# A minibinder against a bacterial thioredoxin-like protein

Target, a bacterial thioredoxin-like fold domain-containing protein: MIIEIVGTPSPKTLLLEKTVEKALKKLKLECRIIKVNDAKIIKEYGIITLPALVIDDHIIFTGRIPMQKELLDILSGRKTAVHGWCCGGHDHDEEDDECCGGGCCK

Starting binder, 78 residues: SREEDVREIYRIIEEVVEVIQDSESSPREKREILRRFLRILRRYLREFRRQGNRYLVRDTRELIEIIREFLRALRAQA

Predicted complex (target, then binder):
């Protein structure tokens, strides 16, 4: 699992970084955290709102800092990485169930 | 000193992380601690504006907004 903290150097980006570090430590997960803070590279992500948390090339959220419980659920796999982002990748020739769990498809 | 001011802002960021990550404290306790940080940061903001330190003003304002967002989230849980 590769975790990317995408954002320019700022208090908000630093706070997200530290929050993720603490959550990984609490879960006893040893994941590589990559800091993506080059404006040119950030533009290639196509992310409008910063900072963003990206896990294994999936954008988990943008423009906010999660509370600990939410982050622990995401990192432990108890909550889908795309919570609230019910997806465009929903084309039926694969397993796409959780992204449209009830509420999303209504 | 100015170096101390930068270190103090970063120290407050670390403390905010500790408050948010503490599983033992209640939402009410977290709000009380965060409101105290807001009062401190507003004092720093006034001082940095008097100094003309645009960098610290910008960072301090951003941290204030972050804490306000957390306070709103904690109220929604109450």
């Amino acid at each position: 699992m590769i975790i990317e903290i995408v954002g320019t150097p700022s208090p908000k980006t630093l706070l997200l970084e530290k929050t993720v570090e603490k959550a990984l430590k609490k879960l006893k997960l040893e994941c590589r955290i990559i800091k993506v803070n080059d404006a040119k590279i950030i533009k290639e992500y196509g992310i409008i709102t910063l900072p963003a948390l990206v896990i294994d090339d999936h954008i988990i959220f943008t423009g906010r800092i999660p509370m600990q419980k939410e982050l622990l659920d995401i990192l432990s796999g108890r909550k889908t990485a795309v919570h609230g982002w019910c997806c465009g990748g929903h084309d039926h020739d694969e397993e796409d169930d959780e992204c449209c769990g009830g509420g999303c498809c209504k | 000193s100015r170096e101390e001011d930068v270190r103090e802002i970063y120290r407050i960021i670390e403390e905010v992380v500790e408050v948010i990550q503490d599983s033992e404290s209640s939402p009410r306790e977290k709000r009380e601690i965060l409101r105290r940080f807001l009062r401190i940061l507003r004092r720093y903001l006034r001082e940095f504006r008097r100094q003309g330190n645009r960098y610290l003003v910008r960072d301090t304002r951003e941290l204030i907004e972050i804490i306000r967002e957390f306070l709103r989230a904690l109220r929604a849980q109450a």

The site lay along a target helix carrying the nonpolar Pro11, Leu14 and Leu15 and the charged Lys12, Lys18 and Lys22. It also took in Ser10, a loop from Ile65 to Met67, and the neighbouring Gln68. The binder met this surface with its helices 1 and 3.

Nothing was measured in the lab: all structures were predicted, and each effect was judged by computation. Each mutant was built on, and compared with, the best design so far, called the template.

## The target's lysines and the patch around Pro11

The first mutant combined E18Q and E69A, and computed binding went down. The binder's Glu18, on helix 1, had formed a salt bridge with target Lys22, and its Glu69, on helix 3, one with target Lys12. Neither replacement carries a charge, and the mutant could not be placed reliably on the target. Weaker attraction to the lysines is a plausible cause, though the two changes were not separated.

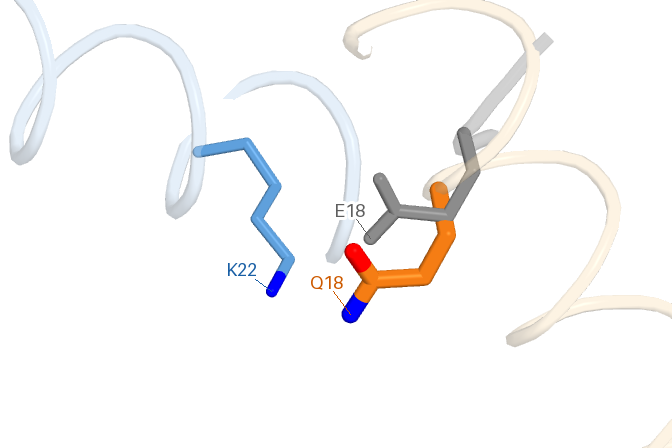
E18Q beside target Lys22, with the old side chain gray, the new one orange and target residues blue. Each close-up shows one of several predicted models, with close polar atoms joined by dashes; the text goes by what most predictions agree on, which may be fewer bonds.

I13Q was predicted to be damaging. The binder's Ile13 had rested on target Pro11, Leu14 and Leu15, and with glutamine there the complex was uncertain. A polar amide probably suited this greasy patch poorly.

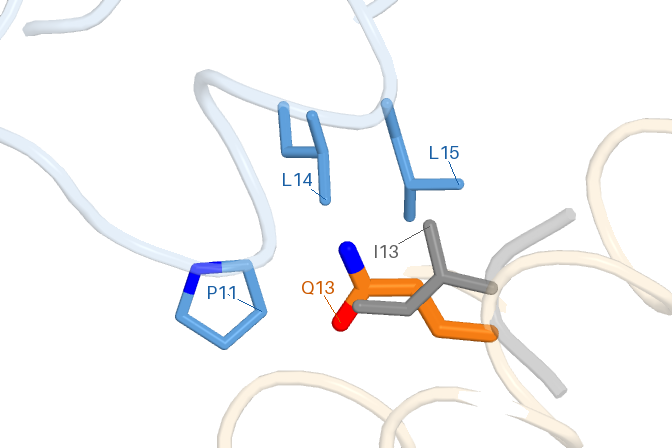
I13Q with target Pro11, Leu14 and Leu15.

With I13M, computed binding also fell, and again no dependable binding mode emerged. Methionine is nonpolar, so hydrophobicity alone seemed insufficient. The patch may prefer a compact, branched side chain to a long, flexible one.

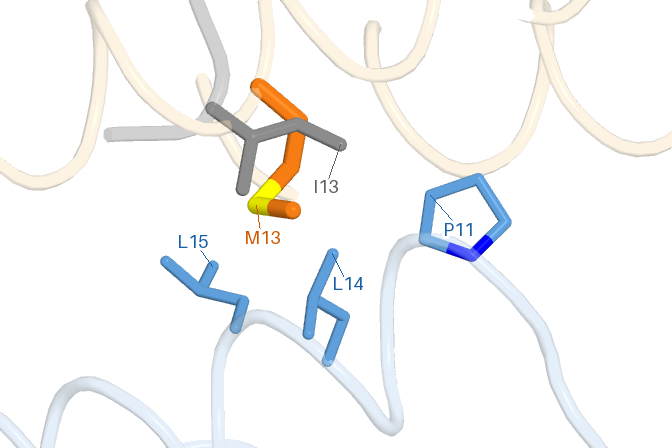
I13M with target Pro11, Leu14 and Leu15.

## Helix 1 near target Lys22 and Gln68

E14N together with I20N was predicted to be tolerated, with no clear gain, so the template stayed. Binder Asn14 still touched target Lys18 but lacked the glutamate's salt bridge. Where binder Ile20 had simply leaned on target Met67, Asn20 lay against Met67 and Gln68 and hydrogen-bonded to the backbone of Pro66 and Gln68. Elsewhere on the binder, Ala73 reached Met67, while Glu62 let go of target Ser10 and Pro11. Gains and losses may have cancelled.

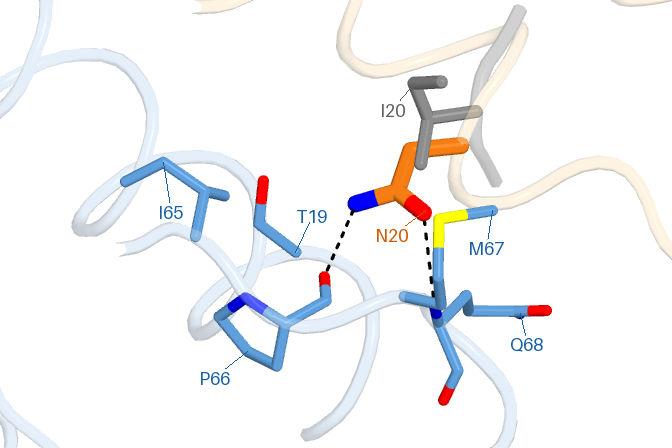
I20N with target Thr19, Ile65, Pro66, Met67 and Gln68.

Q21M sent computed binding up by a large margin and became the template. Binder Gln21 had contacted target Lys22 and Gln68, with a backbone hydrogen bond to the latter. Methionine kept both neighbours and also reached target Thr19, Ala23 and Lys26, the backbone hydrogen bond now going to Lys26. Binder Val17 and Ile20 settled against Thr19, and Ala73 against Met67. The flexible, nonpolar side chain probably filled a recess lined by alanine, threonine and the hydrocarbon stems of the lysines better than an amide could.

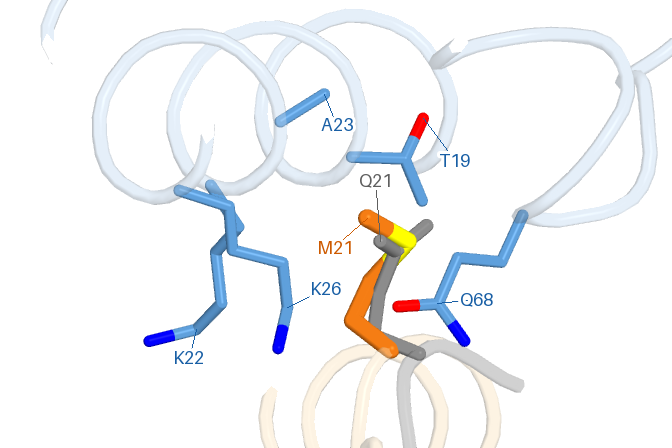
Q21M with target Thr19, Lys22, Ala23, Lys26 and Gln68.

## Helix 3 and the packing around target Leu15

Computed binding went down with L63F. Binder Leu63 had only grazed target Leu15, whereas the phenylalanine sat against target Pro11. Next door, binder Glu62 lost its hydrogen bond to the backbone of target Lys12, suggesting that the bulky ring disturbed the local fit.

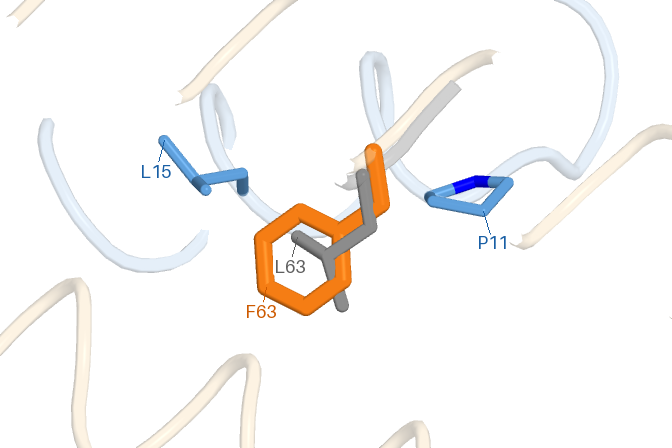
L63F with target Pro11 and Leu15.

F70M left computed binding about level and was not kept. Binder Phe70 had covered target Leu15, Ile65 and Met67; methionine retained Leu15 and Ile65. Binder Val17 and Ile20 also came away from target Thr19. An aromatic ring thus appeared unnecessary at position 70.

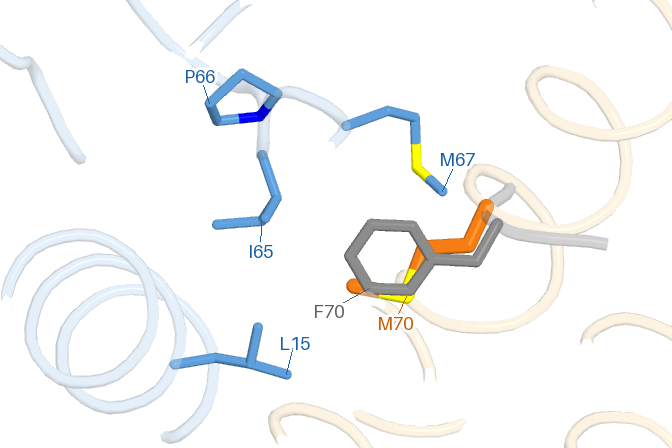
F70M with target Leu15, Ile65, Pro66 and Met67.

The pair I20T and M21D was predicted to be severely damaging. Binder Ile20 had touched target Thr19, and Met21 had spanned Thr19, Lys22, Ala23, Lys26 and Gln68. The mutant yielded no trustworthy complex. A short, charged aspartate would be a poor substitute for methionine's nonpolar reach, even near lysines, but threonine may have shared the blame.

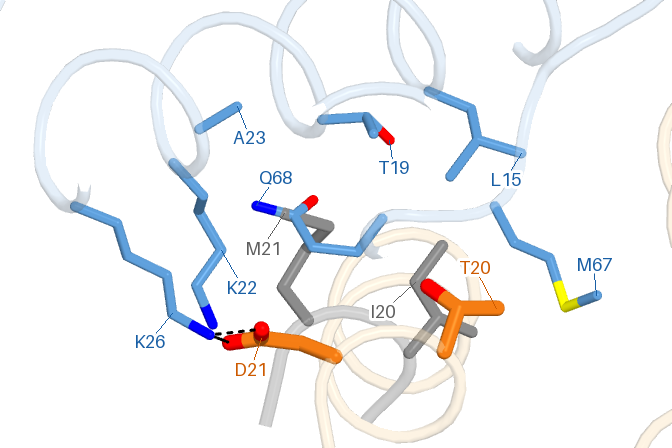
M21D and I20T with target Leu15, Thr19, Lys22, Ala23, Lys26, Met67 and Gln68.

V17A with A78Q was predicted to be advantageous, and both entered the template. Binder Val17 had contacted target Leu15, Lys18, Thr19 and Lys22, and alanine kept only the lysines. Binder Ile20 shifted from Thr19 to Leu15, and Glu14 gained a salt bridge to Lys22. Position 78, the binder's C-terminus, made no lasting target contact in either form. The smaller residue at 17 may have let helix 1 seat better, though neither change was tested alone.

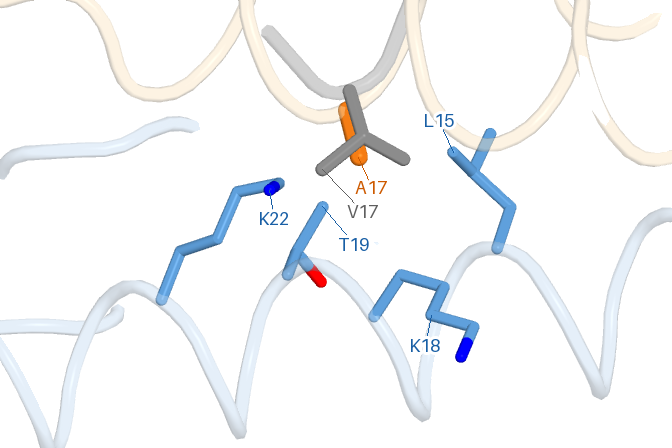
V17A with target Leu15, Lys18, Thr19 and Lys22.

Computed binding rose with I66V and F70L, and this mutant became the template. Binder Ile66 had touched target Pro11 and Lys12, and valine kept Lys12. Binder Phe70 had by then been resting on target Ile65 and Met67, and leucine kept Ile65. The salt bridge from binder Glu69 to Lys12, which had lapsed, returned, while that from Glu14 to target Lys18 disappeared. Less bulk may have eased the approach of helix 3, but the gain cannot be assigned to either change.

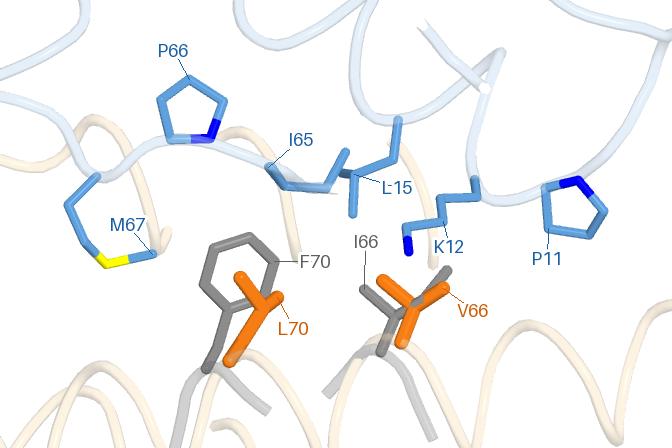
F70L and I66V with target Pro11, Lys12, Leu15, Ile65, Pro66 and Met67.

V66T was predicted to be tolerated and did not replace the template. Threonine lay against target Lys12 just as valine had. The two are similar in shape, and a hydroxyl probably cost little beside a lysine.

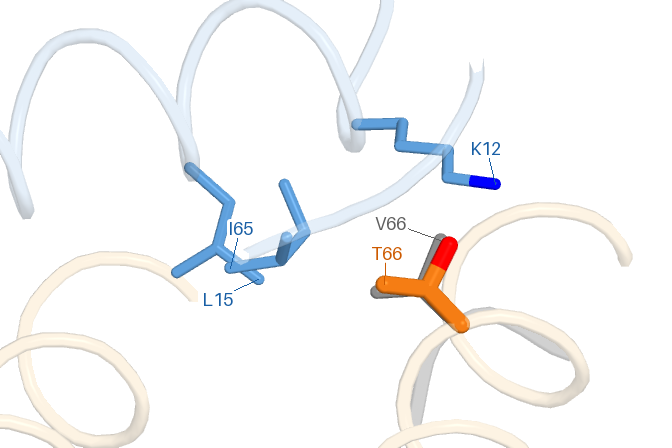
V66T with target Lys12, Leu15 and Ile65.

## Polar contacts around the nonpolar patch

Combining E18D with I20N made little difference to computed binding, and neither was carried forward. Binder Asp18 preserved the glutamate's packing and salt bridge with target Lys22. Binder Asn20 gave up isoleucine's contact with target Leu15 for a hydrogen bond to the backbone of target Pro66, apparently an even trade.

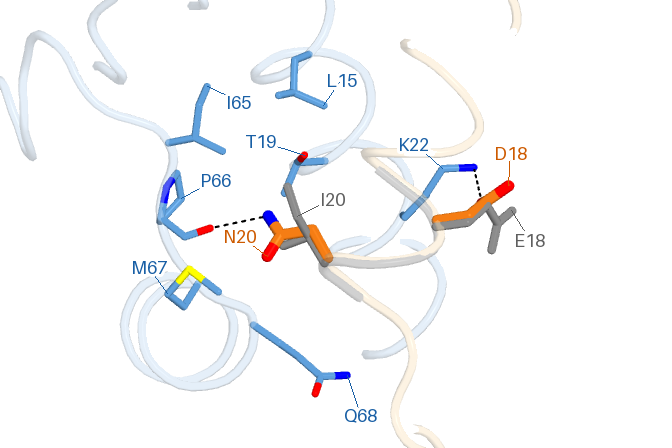
I20N and E18D with target Leu15, Thr19, Lys22, Ile65, Pro66, Met67 and Gln68.

On its own, E18D was predicted to be neutral, so the template was unchanged. The contacts with target Lys22 held, and binder Glu14 regained its salt bridge to target Lys18. The length of the acid at position 18 seemed to matter little.

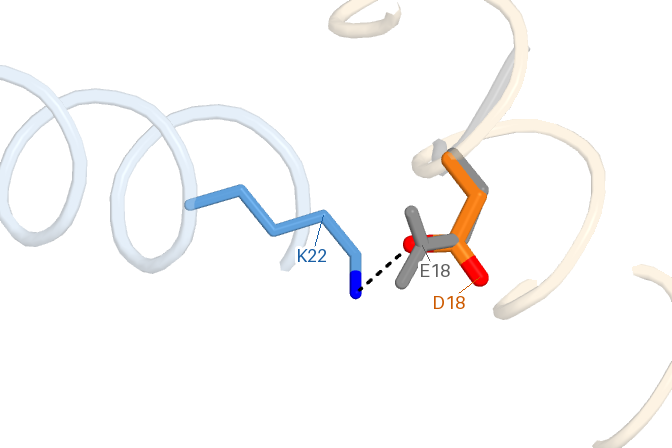
E18D with target Lys22.

The mutant carrying I13V and I20N was predicted to be tolerated and was set aside. Binder Val13 kept isoleucine's contacts with target Pro11, Leu14 and Leu15. Asn20 again exchanged Leu15 for the Pro66 backbone, while binder Val66 picked up Leu15. Unlike glutamine and methionine, tried on an earlier template, valine shares isoleucine's branching next to the backbone, which may explain its acceptance.

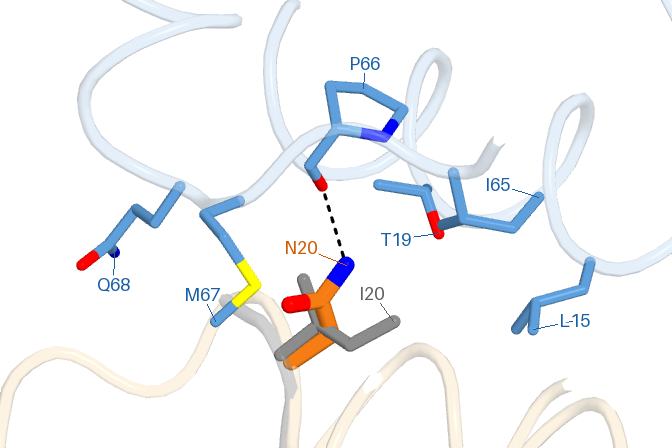
I20N with target Leu15, Thr19, Ile65, Pro66, Met67 and Gln68.

S23H plus E62L brought computed binding down. Ser23, in the binder loop after helix 1, had hydrogen-bonded to target Lys26 and Gln68, which histidine merely brushed. Binder Glu62 had hydrogen-bonded to target Ser10 and the Lys12 backbone, whereas leucine offered only packing against Pro11. Polar anchors were lost at both ends of the site, and either loss or both could have been responsible.

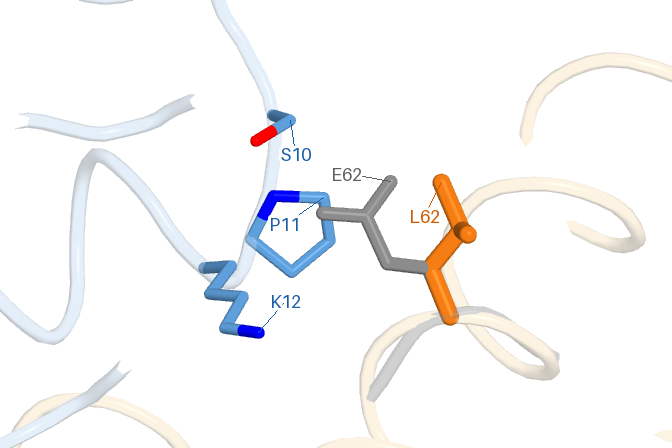
E62L with target Ser10, Pro11 and Lys12.

For I20N alone, computed binding held steady, and the template kept isoleucine. Contact with target Leu15 once more gave way to a hydrogen bond with the Pro66 backbone. Lying between a nonpolar side chain and an accessible stretch of backbone, position 20 seemed able to use either.

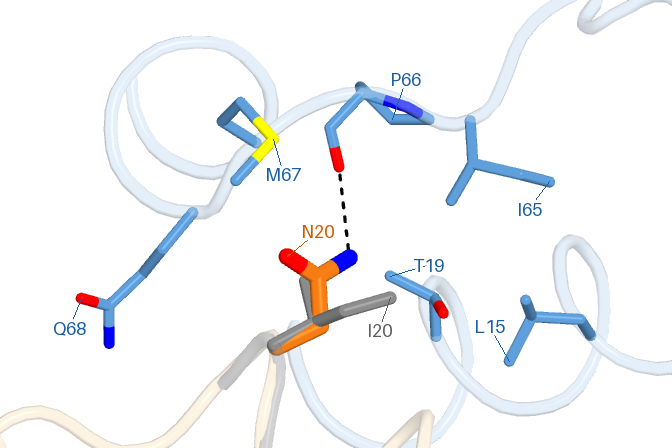
I20N with target Leu15, Thr19, Ile65, Pro66, Met67 and Gln68.

E14K was predicted to be tolerated and was not adopted. Binder Glu14 had formed a salt bridge with target Lys22, while the new lysine hardly met Lys18 or Lys22. Since even a charge reversal had little effect, that bridge probably contributed little.

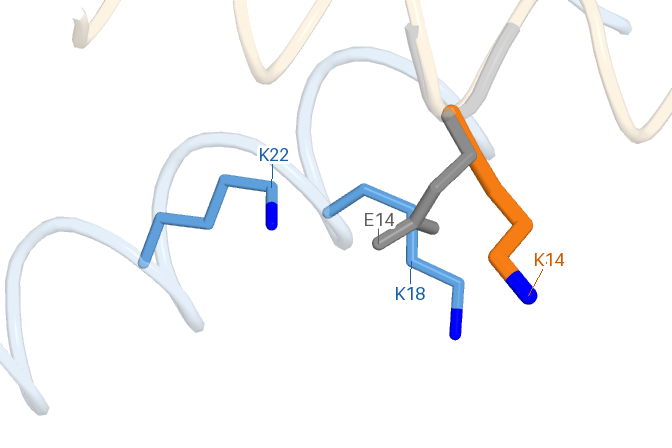
E14K with target Lys18 and Lys22.

## The resulting interface

The best design carried V17A, Q21M, I66V, F70L and A78Q. Its predicted binding was far better than that of the start, and its interface was modelled with confidence.

Final binder: SREEDVREIYRIIEEVAEVIMDSESSPREKREILRRFLRILRRYLREFRRQGNRYLVRDTRELIEVIRELLRALRAQQ

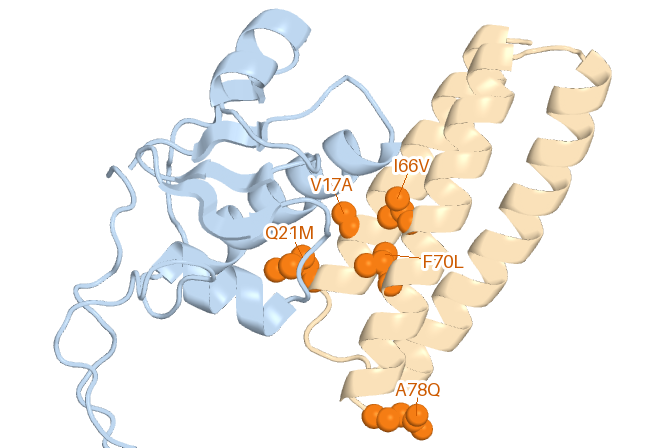
The whole final complex, with the target pale blue, the binder pale orange and side chains that differ from the start as orange spheres.

The predictions favored two nonpolar anchors on binder helix 1. One was methionine at 21, which ended up among target Thr19, Lys22, Ala23, Lys26, Gln68 and Leu72. The other was isoleucine or valine at 13, on target Pro11, Leu14 and Leu15. Modest side chains suited the rest of the contact surface: alanine at 17, valine or threonine at 66 and leucine at 70, although alanine, valine and leucine each arrived in a paired change.

Around these, the models favored keeping an acid at binder position 18 for target Lys22, Glu69 for Lys12, Glu62 for Ser10 and the Lys12 backbone, and Ser23 for Lys26 and Gln68. The evidence for needing each also came from pairs. Position 14 was permissive, and position 20 accepted isoleucine or asparagine.

The predictions argued against glutamine or methionine at 13, phenylalanine at 63, aspartate at 21 alongside threonine at 20, neutralizing 18 and 69 together, and removing the hydrogen bonds of 23 and 62 together.